The target is prefoldin subunit alpha from a Micrarchaeota archaeon.

Target sequence, whose residues carry no prefix: MKQEEILAHARMYSQQKQAVEKEVEKLSVSLMELRNSVKTVEELEENAGLVPIGGGAFVHADLHKEKVVIPIGSGYAKEYTPKDADKEISKRIELTENALKKMRGELGKIDEQMARLEKEYRALKKE

Starting antibody Fv, numbered sequentially along its heavy (H:) and light (L:) chains: VH: EVQLVESGGGLVQPGGSLRLSCAASGFTFSAYAMDWVRQAPGKGLEWVADVDPDDGDAIYNQRFKGRFTLSVDRSKNTLYLQMNSLRAEDTAVYYCARLSETLFGFHYWGQGTLVTVSS VL: DIQMTQSPSSLSASVGDRVTITCKASQDVGDALAWYQQKPGKAPKLLIYSADSLQTGVPSRFSGSGSGTDFTLTISSLQPEDFATYYCQQLDEFPFTFGQGTKVEIK

The two are predicted to dock like this:
Amino acid sequence: MKQEEILAHARMYSQQKQAVEKEVEKLSVSLMELRNSVKTVEELEENAGLVPIGGGAFVHADLHKEKVVIPIGSGYAKEYTPKDADKEISKRIELTENALKKMRGELGKIDEQMARLEKEYRALKKE
Amino acid sequence: EVQLVESGGGLVQPGGSLRLSCAASGFTFSAYAMDWVRQAPGKGLEWVADVDPDDGDAIYNQRFKGRFTLSVDRSKNTLYLQMNSLRAEDTAVYYCARLSETLFGFHYWGQGTLVTVSS
Amino acid sequence: DIQMTQSPSSLSASVGDRVTITCKASQDVGDALAWYQQKPGKAPKLLIYSADSLQTGVPSRFSGSGSGTDFTLTISSLQPEDFATYYCQQLDEFPFTFGQGTKVEIK
Repeated sequence: MKQEEILAHARMYSQQKQAVEKEVEKLSVSLMELRNSVKTVEELEENAGLVPIGGGAFVHADLHKEKVVIPIGSGYAKEYTPKDADKEISKRIELTENALKKMRGELGKIDEQMARLEKEYRALKKE
Repeated sequence: EVQLVESGGGLVQPGGSLRLSCAASGFTFSAYAMDWVRQAPGKGLEWVADVDPDDGDAIYNQRFKGRFTLSVDRSKNTLYLQMNSLRAEDTAVYYCARLSETLFGFHYWGQGTLVTVSS
Repeated sequence: DIQMTQSPSSLSASVGDRVTITCKASQDVGDALAWYQQKPGKAPKLLIYSADSLQTGVPSRFSGSGSGTDFTLTISSLQPEDFATYYCQQLDEFPFTFGQGTKVEIK
């Protein structure tokens, strides 16, 4: 493979890697939030809490654990019992974990191609 | 996350020897070329050597060939720089760096380890 | 060995200035050139790879240009965090030599 071809492929794979890494980061944050949410639902007790109202602001509230409200898309949300909320959030955790596994598999494939290009590049630089 | 951590720097007398280590993590160690780059106090960067950790093939700056030797321990993901017959001019911070995925630059660097060669 | 010569060796500039640093290779290195920023006590930071490609996470005020033997790093509007020493490096053939550095100081 000629040097120009190696560089073009390296740039392509680097860009692909950056895009996948961004997606992995987004999914990792989502997963952390989902895990915190399920932990909160499982440990939920009636007490005083803070409810976000946007712009970094909160209001004080009395928390009640009979119902948990979870977004379901298109601006709608659904009420769940704590048990059903745990099940729904746990399902979302599983889906997010599977997406992360797939993305990390893609990173592995990109790394293999980059390692091959590095060996070709090294051979050229030794002449 | 790619991490490189150098160690083994210190004070050594002229004519002495010192072995630097670079512990690597967060990537497939055998897949990427790794380099040593040094910087004397108040001076610029100087490339020292490059190794392919897969087979141990090393290329040295001619100024250091015969005095400096790279080796790898793939079981520990660690690169070594053996420095012999040290001189005052070898006083520098020694950096370990890994070649970028894009091949035309070193994106990953350790914090450096200081070698002082003085009586 | 390929010699890399930077100009100027140092410069003084104010925040907001356009800064241009040049690097000249003693032979054709194609696009195999990188630019680094280094602050005192820190490892070098890759800014530009392959002569003109911006490394992820580097502000867009940094740009690289050139090919062959003559290369330029440009900072379009100097910021307080940009006062540092800048190095070029060729990666066309071993040994991967650096320029002598350009120190950018506050005026």

All structures and binding effects described here were computed, not measured.

Trial 1 made the substitutions H:V51->P and H:D52->G in CDR-H2, and predicted binding was weaker. H:V51 had only grazed R122, but H:D52 had formed a salt bridge with K119 and rested against R122. The variant could not be placed reliably on the target. Losing the carboxylate or distorting the loop with proline and glycine might explain this. The starting design remained the baseline.

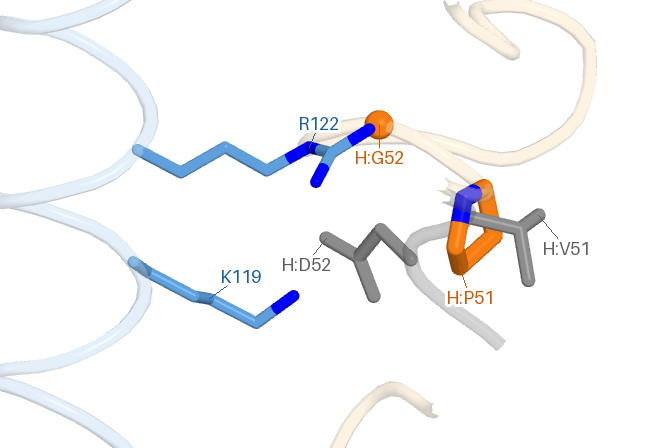
H:D52->G and H:V51->P superposed on the earlier pose near K119 and R122, with old side chains gray, new ones orange and target residues blue. Each close-up shows one of several predicted models, with close polar atoms joined by dashes; the text counts only contacts that most of the models share.

Trial 2 paired H:A33->I in CDR-H1 with L:F94->Y in CDR-L3, for a large predicted gain. Where alanine had scarcely reached the target, isoleucine packed against E118, K119 and R122. The tyrosine kept phenylalanine's contact with K125 and added R122, although H:D54 lost its salt bridge to K119. Long charged side chains have nonpolar stems, and covering them probably helped. Both substitutions entered the baseline.

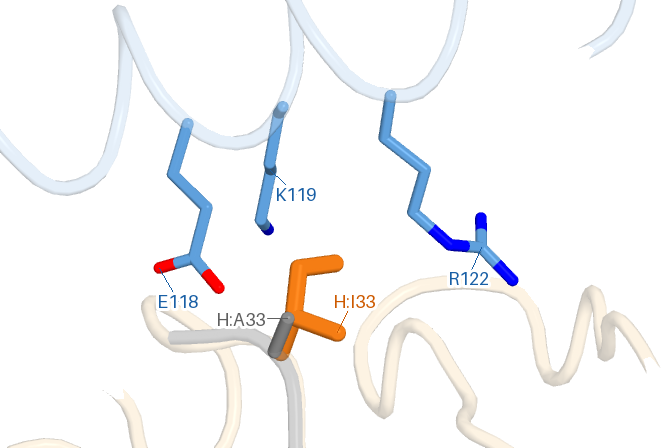
H:A33->I beside E118, K119 and R122, with the old binder superposed on the new pose.

Trial 3 combined H:D54->S in CDR-H2 with H:E101->R and H:T102->L in CDR-H3. Computed binding went down sharply. H:D54 and H:T102 had made only marginal contacts, whereas H:E101 had formed a salt bridge with K17. An arginine there might be repelled by the lysine, but with no dependable pose for the variant, the cause stayed uncertain. The baseline was kept.

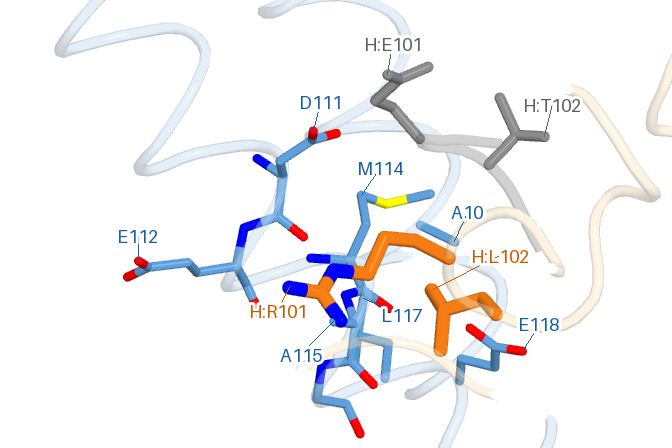
H:E101->R and H:T102->L superposed on the earlier pose, near A10, D111, M114 and E118.

Trial 4 introduced H:D50->Y in CDR-H2, H:E101->Q and L:T56->Y in CDR-L2, leaving predicted binding about the same. H:Y50 still lay against R122, but both it and H:D57 lost their salt bridges to that arginine, while H:D35 gained one. H:Q101 hydrogen-bonded to K17, touched M114 and removed a charge clash with D111. L:Y56 contacted E21 without threonine's hydrogen bond. Gains and losses seemed to cancel, and the baseline stood.

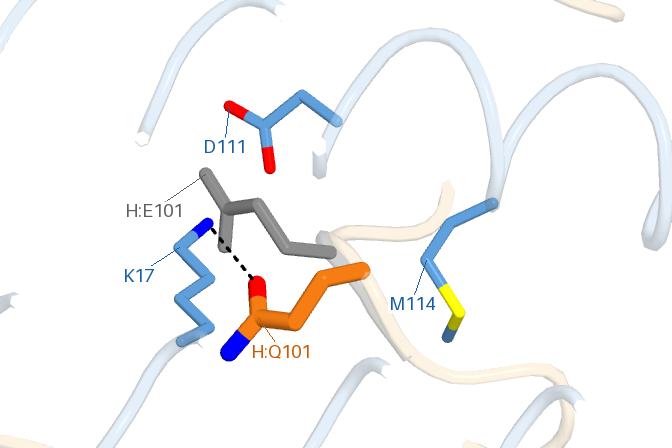
H:E101->Q with K17, D111 and M114.

Trial 5 tested H:I59->D in CDR-H2, H:L103->W in CDR-H3 and L:A32->Y in CDR-L1, which together were predicted to destabilize the complex. The tryptophan extended leucine's contacts to I6, M114 and Y121, and L:Y32 reached L7. H:D59 gained a salt bridge with K126 but gave up isoleucine's packing on R122, and H:D57 lost its backbone hydrogen bond to that arginine. Poorer coverage of R122 may have outweighed the new contacts. None of the substitutions was kept.

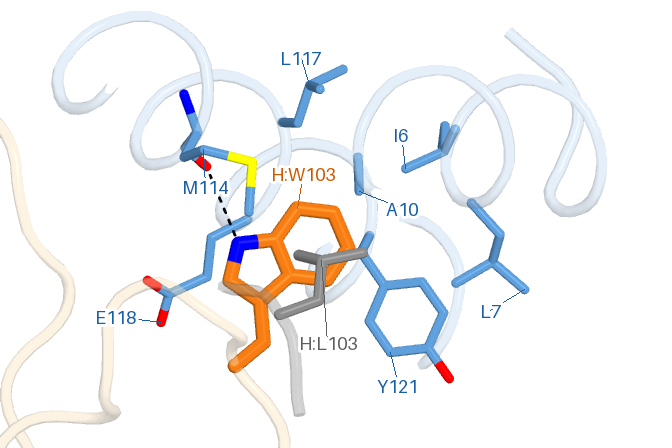
H:L103->W among I6, L7, A10, M114, L117, E118 and Y121.

In trial 6, H:Y32->Q in CDR-H1, L:Y49->A in the framework and L:D92->T in CDR-L3 gave a predicted loss. H:Q32 only brushed A115, where the tyrosine ring had packed. L:A49 could not replace the hydrogen bonds to S14 and Q18. L:T92 kept a backbone hydrogen bond to K125 but lost the salt bridge and the bonds to Y121. Since each site gave something up, no single one could be blamed, and the baseline was unchanged.

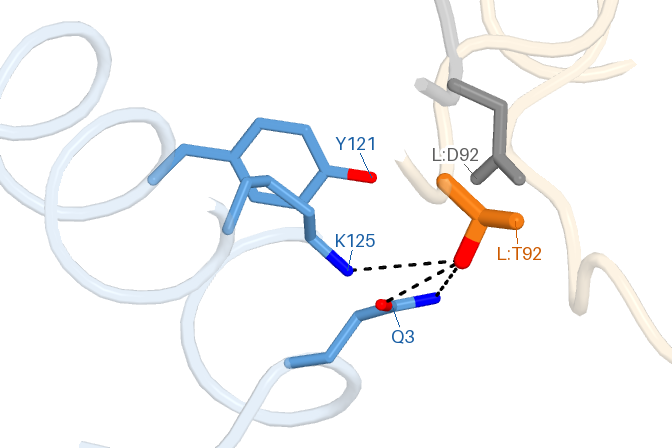
L:D92->T near Q3, Y121 and K125.

Trial 7 brought together H:L103->F, L:D31->I in CDR-L1 and L:Y94->F, with no clear change in computed binding. H:F103 spread across the hydrophobic patch that includes I6, L7, M114 and Y121, while L:I31 made no stable contact. L:F94 packed on R122 and K125 as tyrosine had, hinting that the hydroxyl mattered little. Lost packing by H:I33 on E118 and H:E101 on K17 may have offset the broader coverage. The baseline stayed.

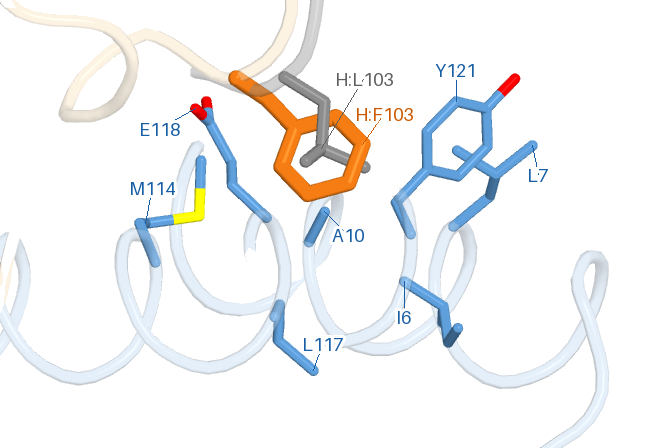
H:L103->F with I6, L7, A10, M114, L117, E118 and Y121.

With H:S30->T in CDR-H1 and H:D50->I in trial 8, computed binding went down. H:T30 preserved the backbone hydrogen bond to K119. H:I50, however, lost the salt bridge and nearly all contact with R122, and H:I59 stopped packing there too. Position 50 was the likelier cause. The tyrosine in trial 4 may have been tolerated because it stayed against R122 while H:D35 supplied the charge. The pair was discarded.

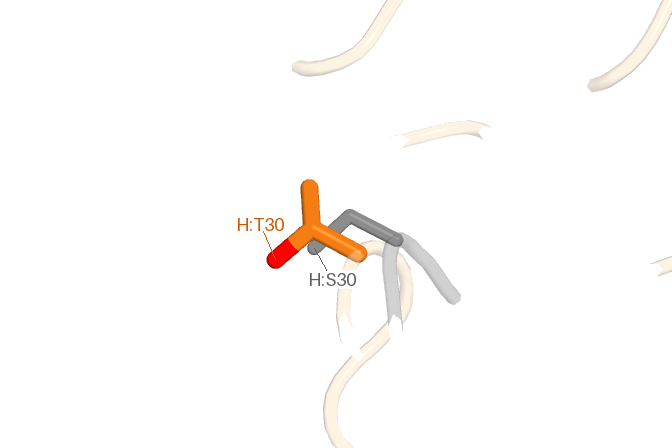
H:S30->T, with no target residue close enough to be drawn.

Trial 9 combined H:I59->D, H:L103->Y and L:Y94->V, and predicted binding was weaker. Neither H:D59 nor L:V94 held a steady contact, removing their packing on R122, K125 and K126. H:Y103 left leucine's site at A10, L117 and E118 and only skimmed M114. Its hydroxyl may suit that largely nonpolar patch poorly, though the other substitutions could also account for the result. The baseline was retained.

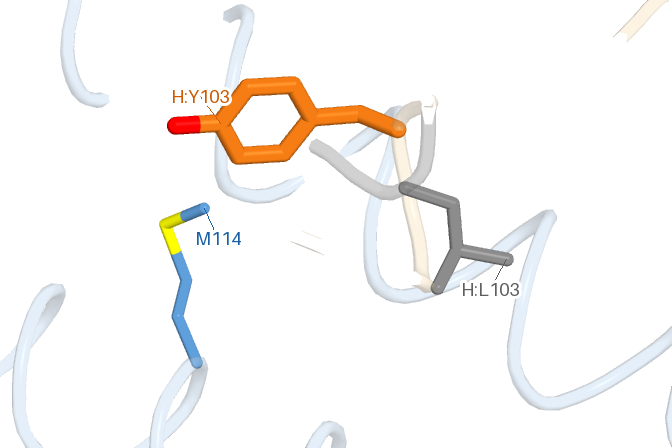
H:L103->Y near M114, with the old binder superposed on the new pose.

Trial 10 placed H:D52->W and H:A58->M in CDR-H2 and produced a large predicted loss. The tryptophan lay against K119 without aspartate's salt bridge, and the methionine found no lasting contact. H:S30 lost its hydrogen bond to K119, and H:D57 its polar links to R122, although H:D35 and L:F96 picked up that arginine. Together with trial 1, this suggested that position 52 favors a small acidic residue. Neither substitution was adopted.

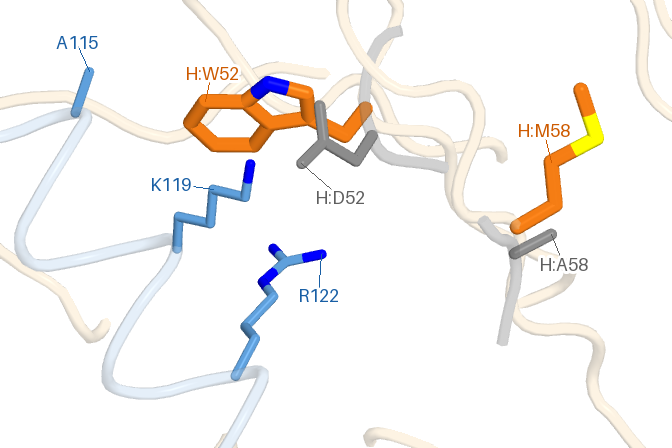
H:D52->W and H:A58->M near A115, K119 and R122.

Trial 11 changed CDR-H3 with H:L99->K, H:E101->P and H:T102->S, and the set was predicted to stabilize the complex. The lysine kept leucine's packing on E118 and added a salt bridge. The proline still touched K17, giving up the salt bridge but also the repulsion from D111, while the serine made only light contact. Better charge matching, perhaps with a stiffer loop, was a plausible explanation. This variant became the baseline.

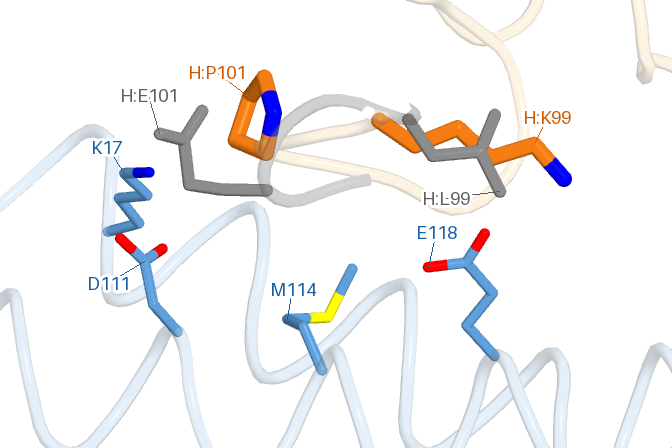
H:E101->P and H:L99->K with K17, D111, M114 and E118.

In trial 12, H:K99->H and H:S102->V left computed binding essentially level. The pose shifted, and histidine lost the hold on E118, while valine packed among L7, A10, L117, E118 and Y121. H:S100 gained a hydrogen bond to E118, but H:I33 lost its packing on E118 and K119. The binder appeared to trade one set of contacts for a comparable one, so the baseline did not move.

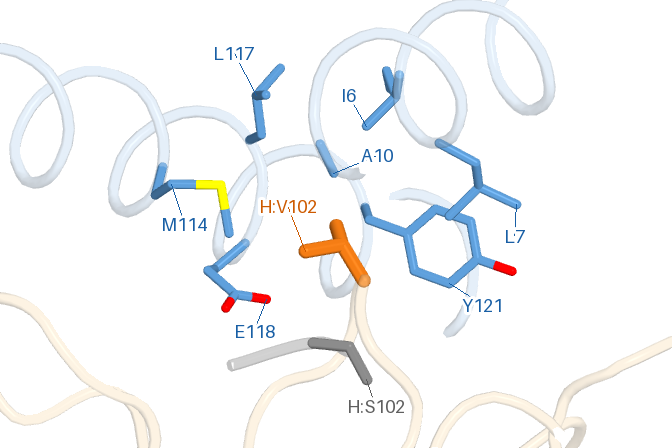
H:S102->V among L7, A10, L117, E118 and Y121, with the old binder superposed on the new pose.

Trial 13 enlarged two CDR-H3 residues through H:S100->Y and H:S102->M, for neither a predicted gain nor a loss. Both serines had been at the fringe of contact. The tyrosine now packed on K17 and D111, and the methionine reached across the patch from I6 to Y121. Meanwhile H:K99 stopped packing on E118 and H:D50 on R122, so the bulk may have displaced useful contacts. The serines stayed in the baseline.

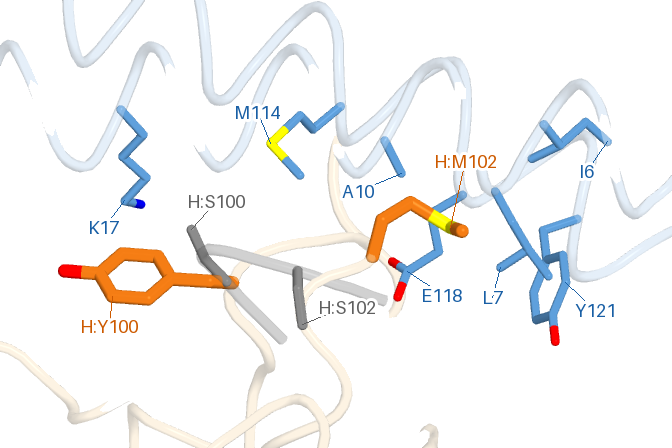
H:S102->M and H:S100->Y with I6, A10, K17, M114 and Y121.

Trial 14 made L:A32->L and L:D92->R, and predicted binding was stronger. Leucine packed on L7, with which alanine had made no steady contact. Arginine formed a salt bridge with E4 and a backbone hydrogen bond to Y121, at the price of replacing the salt bridge to K125 with a nearby like charge. A firmer grip on the target's N-terminal helix probably outweighed that cost, though neither substitution was tested alone. Both joined the baseline.

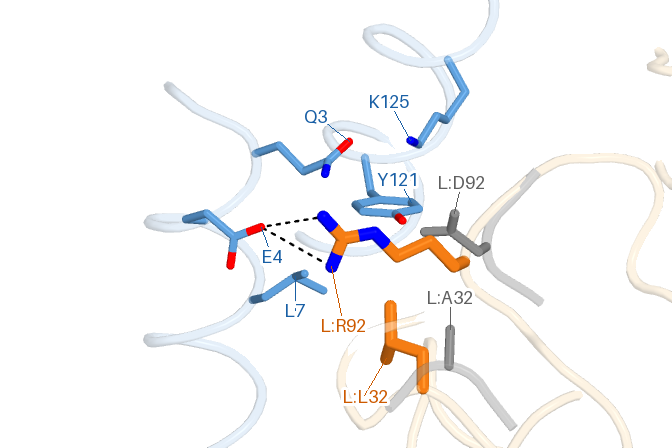
L:D92->R and L:A32->L with Q3, E4, L7, Y121 and K125.

Trial 15 tried L:T56->R and L:R92->Y, and predicted binding hardly changed. L:R56 touched E21 but lost the hydrogen bond and formed no salt bridge, despite the opposite charges. L:Y92 gave up E4 but hydrogen-bonded to Q3, relieved the repulsion from K125 and made backbone bonds to Y121 and K125. These exchanges apparently balanced, and the baseline held.

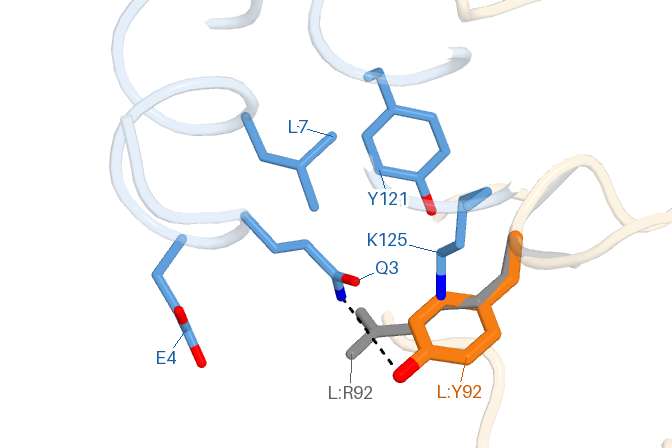
L:R92->Y near Q3, E4, L7, Y121 and K125.

Trial 16 paired H:A31->S in CDR-H1 with L:Y94->N, with no appreciable effect on computed binding. The serine added a hydrogen bond to E112, while the asparagine lost tyrosine's packing on R122 and K125. Either the new bond compensated or the ring contributed less than its contacts implied. The baseline was left as it was.

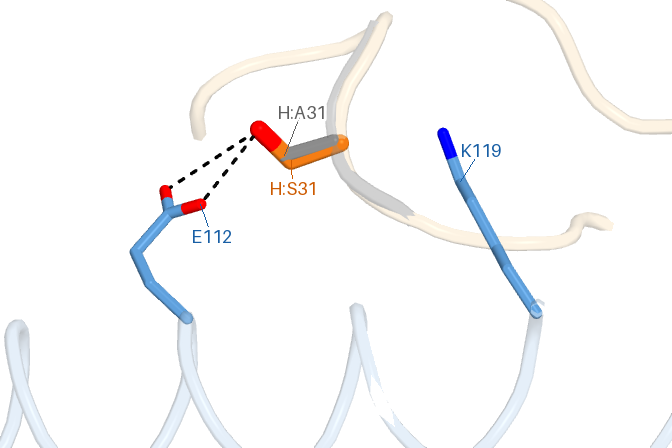
H:A31->S near E112 and K119.

The best design was the trial 14 variant, with a confidently modelled interface and far stronger predicted binding than the start. It carried H:A33->I, H:L99->K, H:E101->P, H:T102->S, L:A32->L, L:D92->R and L:F94->Y.

Its sequence: VH: EVQLVESGGGLVQPGGSLRLSCAASGFTFSAYIMDWVRQAPGKGLEWVADVDPDDGDAIYNQRFKGRFTLSVDRSKNTLYLQMNSLRAEDTAVYYCARKSPSLFGFHYWGQGTLVTVSS VL: DIQMTQSPSSLSASVGDRVTITCKASQDVGDLLAWYQQKPGKAPKLLIYSADSLQTGVPSRFSGSGSGTDFTLTISSLQPEDFATYYCQQLREYPFTFGQGTKVEIK

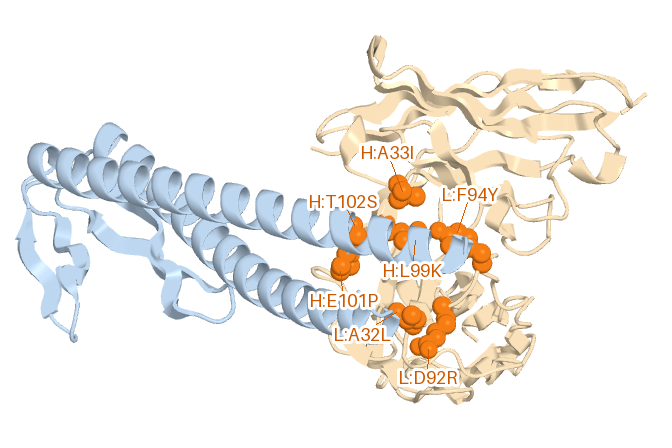
The whole final complex, with the target pale blue, the binder pale orange and side chains that differ from the start as orange spheres.

The predictions favor a binder that matches the charges on this helical surface while covering their nonpolar stems. Around E118, K119 and R122, that means aliphatic packing from H:I33 and H:I59, acids at H:50, H:52 and H:57, and a lysine at H:99 facing E118. The hydrophobic patch of L7, A10, M114, L117 and Y121 suits nonpolar residues such as L:L32, H:L103 and H:F104, with uncharged H:P101 beside it. At the edges, the predictions favor hydrogen bonds from L:Y49 to Q18 and L:T56 to E21, and a long side chain at L:92, either arginine reaching E4 or tyrosine reaching Q3. An aromatic at L:94 covers R122 and K125, but may be replaceable.

The predictions argue against removing the acid at H:52, placing aspartate at H:59 or stripping contacts from R122 without replacing them, and possibly against arginine at H:101 near K17. Extra bulk at H:100, H:102 or H:103 added contacts in several variants without a predicted gain. Because substitutions were always tested in groups, these preferences for individual positions remain inferences.